The target was a DUF6440 family protein from Lactobacillaceae, possibly a single domain of it: MAKRFKLLEESFTGVSVYVDRETGVEYGGYGSSLIPLLDANGSVKINAKTAEKLLADKRRKKNKDE

The starting binder was an antibody Fv: VH: QVQLVQSGPEVKKPGASVKVSCKASGYTFTHYFISWVRQAPGQGLEWLGWIVIHFGDTNYAQKFQGRVTMTTDTSTSTASMELRSLRSDDTAVYYCARNYLLYDRKTKTIIFIGGTPWGQGTLVTVSS VL: DIQMTQSPVSLSASVGDRVTITCRASQSISKNLNWYQQKPGRAPKLLIYYASRLQTGGPSRFSGRGSETEFSLTISSLQPEDFATYYCQQSYSTDYTFGQGTKLEIK

Folding the sequences together gives this model.
């Protein structure tokens, strides 16, 4: 299912940007493949909005189970 | 230190297969992709394909479609390339090379970083 | 496939010379162009990426220029250790292609 990977930015220069909704990791779409985007120190690029939402959802589920 | 260390040289007969391995160290293996490139004696560089480590997706050069298989074993940080139905013109040094996509925050661009580092190369000799 | 054509195929120059090697793409590749240096018996080494950016640890006498279809690599003052073959490589398409190489011989 393509719904896990959300298109963030369509590129006219060849690499589109996607986010994995389950992890917050951002990917470049290169050909038919998704390749992690890295920063200068080799860390994966994390989409801040998605990461914040995942943390909020995790806290909500934890509070509900208690 | 970032390294790619390849398996040793191979001597094969026409029709056989060869598997060349490439062991990575000093970095997070699954964040990158690995290209395979060969060089016949006295010739230039020829790309065979690449494999995205995290997802295992492959992209093979049209010339090698049907003859090449690229795999990974993330538990040993190893990429492998198998070339089947060998011919004498497959005699070459085979290289693995690490590639990645850099997000440049200053210019807000995605930069494709070509092979860095490369493995030391594996000579495959195909002779009758 | 995007064809990459290097020029010249070979060249001889003296230590201290300014040397320029060119690379032409068969279609626009923006700045998606890498340069590699390869010494005999050794693996290629990334020298320039994104047309003009010097790889960390590379000597400052090397510079790259260009965009779209026309690119060049310049050595401002040739040193004896610069004897090598130089390859351009496009990374615009998923099917990488290399130029045929430029062999630099030092007189």

The site centred on the target's strand residues Y27, Y30 and S33 to P36, and on the loop running on through L37 and L38. VH CDR-H3 made two backbone hydrogen bonds with L38, CDR-H1 and CDR-H2 covered nearby hydrophobic side chains, and VL CDR-L3 gathered around Y30. Binder residues are marked VH or VL and numbered sequentially along each chain; unmarked residues are the target's. All structures and binding effects were computed, not measured.

## Trial 1: VH H31E + VL S93T

The binder was changed by VH H31E + VL S93T, and predicted binding was impaired. In CDR-H1, the glutamate still lay against L38 and V44, but put a charge beside two hydrophobic residues. In CDR-L3, the threonine only grazed Y30, losing the backbone hydrogen bond that the serine had made. Either could have been responsible.

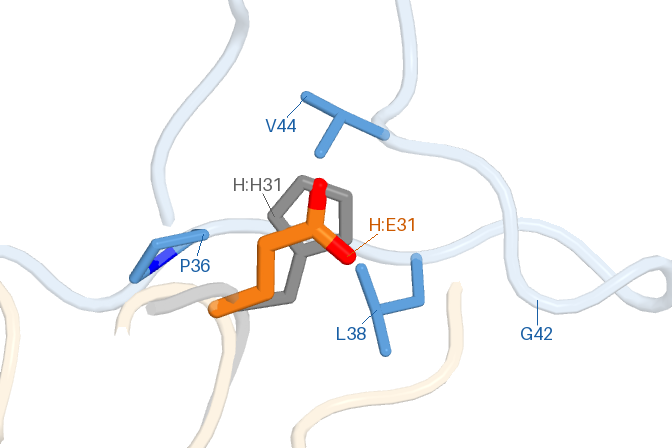
VH H31E is shown near L38 and V44, with the old side chain gray, the new one orange and target residues blue. Each close-up shows one of several predicted models, with close polar atoms joined by dashes; the discussion ignores those that don't recur across predictions.

## Trial 2: VH L102V + VH I110L

With VH L102V + VH I110L, the interface was predicted to bind far worse. In CDR-H3, VH L102 had rested on D39 and A40, and VH I110 on V15 and L37. Both replacements stayed aliphatic, yet the variant could not be placed reliably on the target, leaving no new contacts to interpret.

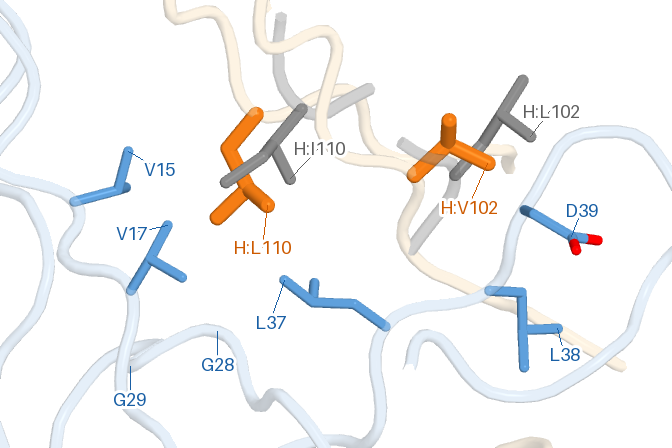
VH L102V and VH I110L are shown with V15, L37, L38 and D39.

## Trial 3: VH R105N

Set against the current lead, VH R105N was about equal in modelled binding. This CDR-H3 arginine had only brushed D39, and the asparagine made no lasting contact. The opposite charges had apparently contributed little, and the starting design remained the lead.

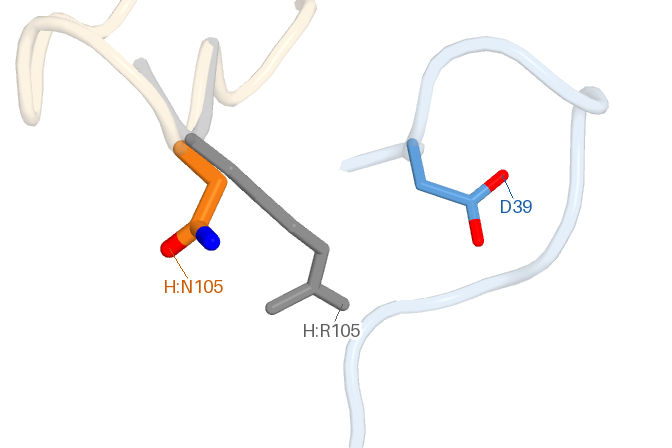
VH R105N is shown near D39.

## Trial 4: VH F112T

The VH F112T variant was predicted to gain affinity. Threonine kept the phenylalanine's contact with Y30, so this CDR-H3 position did not need an aromatic ring. A hydrogen bond also appeared between VH D57 in CDR-H2 and S33, perhaps because the smaller side chain let the surfaces settle differently. This variant became the current lead.

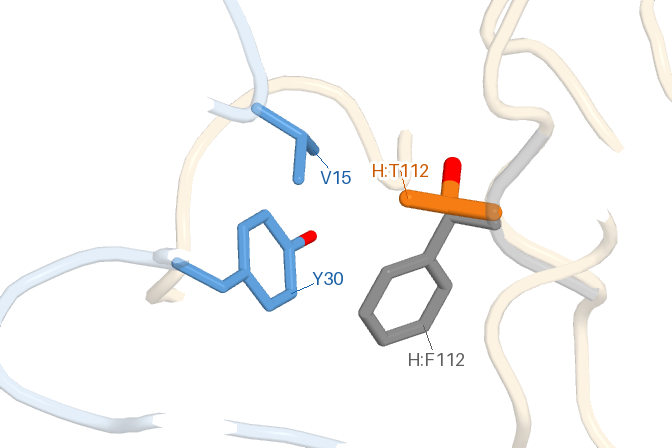
VH F112T is shown with V15 and Y30.

## Trial 5: VH L101E + VH I110L

Introducing VH L101E + VH I110L severely impaired predicted binding. VH L101 had nestled against G28, I35 and L37 while hydrogen-bonding to the L38 backbone, and VH I110 had shared L37. No dependable pose emerged. Burying a carboxylate there would probably be costly, but the two mutations could not be judged separately.

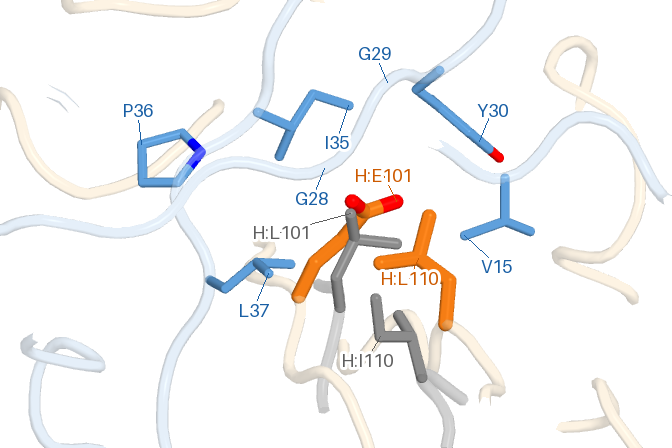
VH L101E and VH I110L are shown with V15, G28, I35 and L37.

## Trial 6: VH V52L + VH F55Q

For VH V52L + VH F55Q, the modelled interface bound far worse. In CDR-H2, the leucine kept the valine's contact with I35. However, VH F55 had covered F5, Y27 and L34, whereas glutamine merely skimmed S33 and L34. Contacts shifted elsewhere too, and VL S91 lost its hydrogen bond to Y30. Uncovering the hydrophobic patch was a plausible cause, though neither mutation was tried alone.

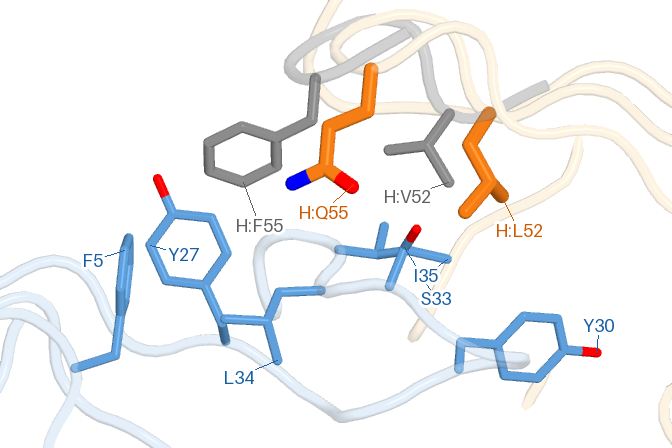
VH V52L and VH F55Q are shown with F5, Y27, L34 and I35.

## Trial 7: VH Y32I

VH Y32I proved inferior to the current lead in predicted binding. The CDR-H1 tyrosine had leaned on L38, and isoleucine failed to hold that contact, perhaps for lack of reach. Y30 gained a contact with VH F33 but lost those with VH T112 and the VL S93 backbone.

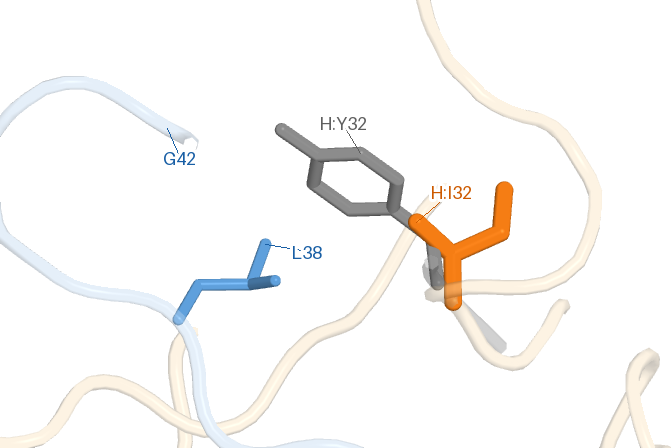
VH Y32I is shown with L38 and G42.

## Trial 8: VH I110L

The VH I110L variant was predicted to lose much of its affinity. Isoleucine had bridged V15 and L37, but leucine met only V15. Neighbouring contacts rearranged, with VH L101 leaving G28 and touching Y30. The two side chains are isomers, so the position of the branch apparently mattered. Because this mutation was so damaging alone, trials 2 and 5 could not establish the effects of VH L102V or VH L101E.

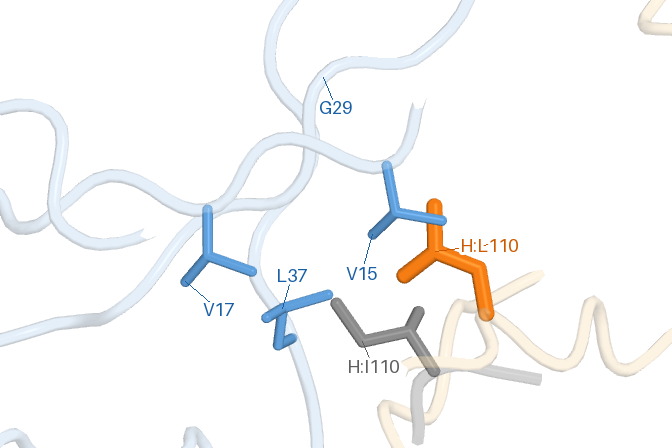
VH I110L is shown with V15, V17 and L37.

## Trial 9: VH Y32N + VL S93R

Changing the binder by VH Y32N + VL S93R weakened predicted binding. Asparagine scarcely reached L38, where the tyrosine had packed, and arginine made no stable contact in place of the serine's hydrogen bond. Y30 also lost VH T112 and its hydrogen bond from VL S91. The result agreed with trial 7 in suggesting a role for the VH Y32 ring, although the VL mutation may have contributed.

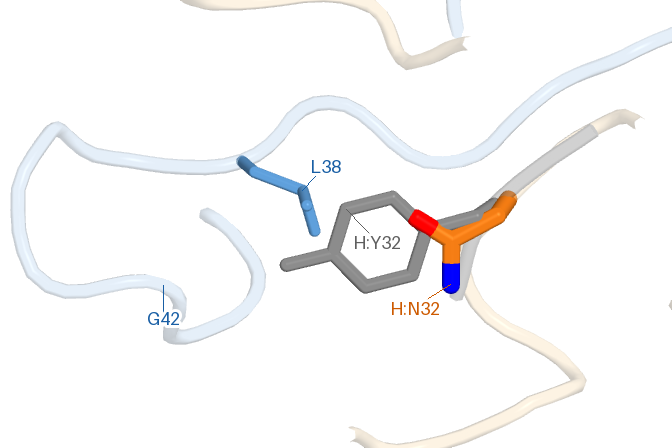
VH Y32N is shown with L38 and G42.

## Trial 10: VH L101W

With VH L101W, the interface was computed to bind far worse. No trustworthy pose remained, so the new contacts were unknown. The space that leucine had filled among G28, I35 and L37 was probably too small for an indole, and crowding there could also have disturbed the backbone pairing with L38.

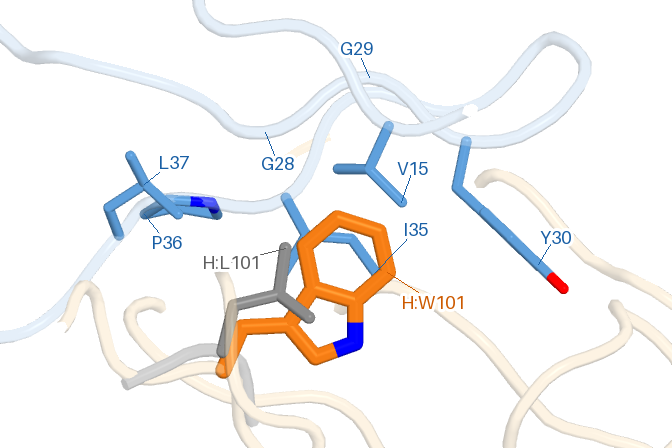
VH L101W is shown with G28, Y30, I35 and L37.

## Trial 11: VH H31M

Compared with the current lead, VH H31M was inferior in modelled binding. Methionine kept the histidine's contact with V44 but exchanged L38 for P36. VH F33 and VH L101 came against Y30, which lost its hydrogen bonds with VL S91 and VL S93. A more hydrophobic side chain was no help, possibly because the compact histidine ring seated the antibody better.

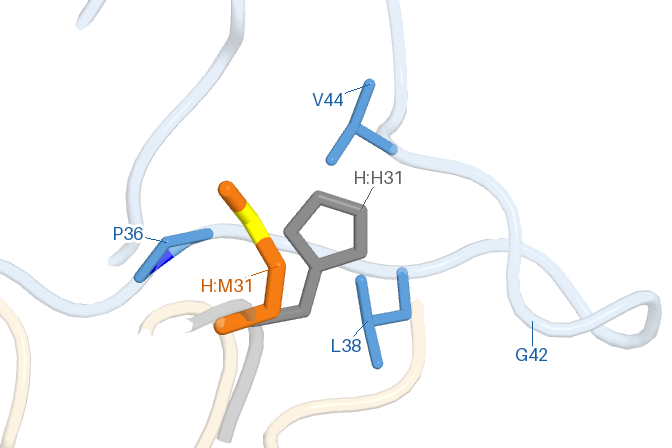
VH H31M is shown with P36, L38 and V44.

## Trial 12: VH H31W + VH F33D

The VH H31W + VH F33D variant was expected to lose affinity sharply, and its pose was uncertain. One mutation added bulk where histidine had met L38 and V44, and the other put a charge where phenylalanine had covered I35. Either could have disrupted CDR-H1 packing.

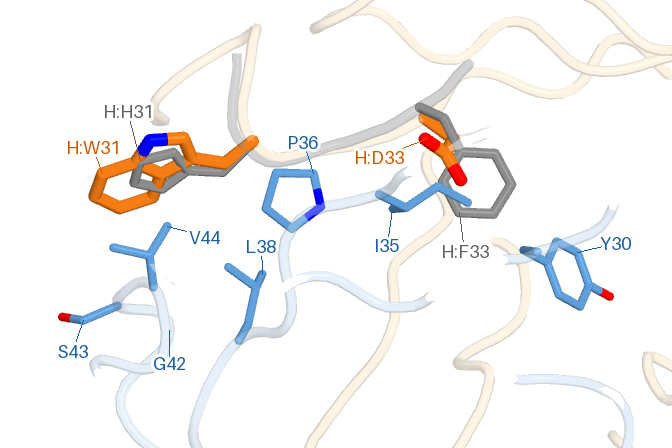
VH H31W and VH F33D are shown with I35, L38 and V44.

## Trial 13: VH F33W

The mutation VH F33W had essentially no net effect on predicted binding. Tryptophan retained I35 and extended to Y30, while VH V52 picked up S33. Meanwhile VH H31 lost L38, VH W50 lost S33 and VH F55 lost Y27. Gains and losses seemed to cancel, and the lead kept its phenylalanine.

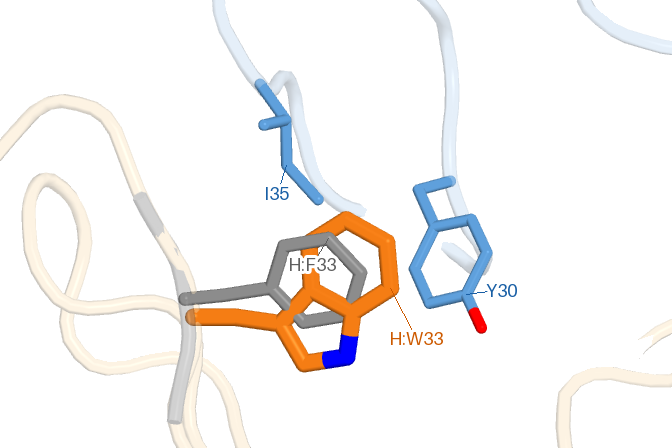
VH F33W is shown with Y30 and I35.

## Trial 14: VH Y100W

For VH Y100W, the modelled interface bound much as before. Tryptophan rested on L38 as the tyrosine had, and VH F33 gained a contact with Y30. This CDR-H3 position apparently had room for a larger ring without profiting from it, and the mutation was not kept.

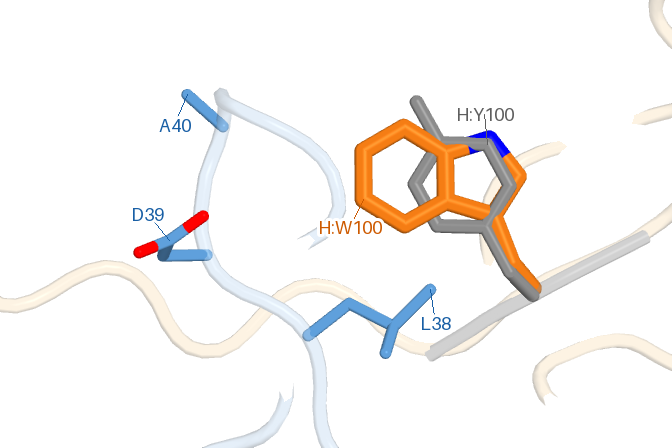
VH Y100W is shown with L38, D39 and A40.

## Trial 15: VH H54R + VL Y92F

Set against the current lead, VH H54R + VL Y92F was superior in predicted binding. In CDR-L3, the tyrosine had only grazed T13 and Y30, whereas phenylalanine packed against T13, perhaps fitting closer without the hydroxyl. In CDR-H2, arginine gave up the histidine's contact with Y27 and sat near the similarly charged R4, which offered no obvious explanation for a gain. Neither mutation could be credited alone, and both were carried forward.

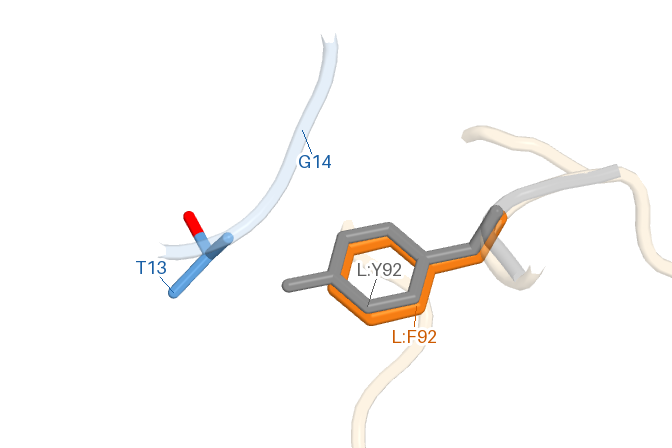
VL Y92F is shown with T13 and G14.

## The final design

The best design overall combined VH H54R + VH F112T + VL Y92F, and was predicted to bind far better than the start, with a confidently modelled interface: VH: QVQLVQSGPEVKKPGASVKVSCKASGYTFTHYFISWVRQAPGQGLEWLGWIVIRFGDTNYAQKFQGRVTMTTDTSTSTASMELRSLRSDDTAVYYCARNYLLYDRKTKTIITIGGTPWGQGTLVTVSS VL: DIQMTQSPVSLSASVGDRVTITCRASQSISKNLNWYQQKPGRAPKLLIYYASRLQTGGPSRFSGRGSETEFSLTISSLQPEDFATYYCQQSFSTDYTFGQGTKLEIK

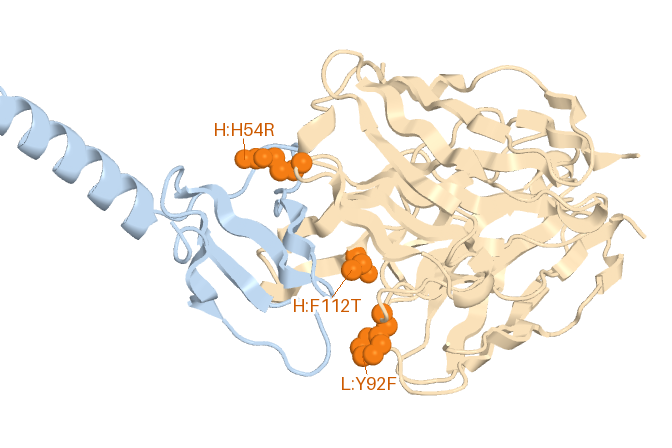
The final complex is shown with the target pale blue, the binder pale orange and the mutated side chains as orange spheres.

## What this target wants

The predictions favored a precise aliphatic fit around L37, with leucine at VH 101 and isoleucine at VH 110, alongside the backbone pairing of VH L101 and VH Y103 with L38. Around L38 itself, they favored histidine at VH 31, tyrosine at VH 32, and tyrosine or tryptophan at VH 100. I35 accepted either phenylalanine or tryptophan at VH 33. On less direct evidence, the patch of F5, Y27 and L34 preferred phenylalanine at VH 55.

Near Y30, they favored the smaller threonine at VH 112, and several weaker variants had lost the backbone hydrogen bonds from VL S91 or VL S93. Arginine at VH 54 and phenylalanine at VL 92 were supported only as a pair, while the charge at VH 105 seemed dispensable.

The predictions argued against extra bulk at VH 101, altered branching at VH 110, and loss of the rings at VH 31 and VH 32. Charged or polar replacements facing the hydrophobic patches also fared poorly, though always in combination with another mutation.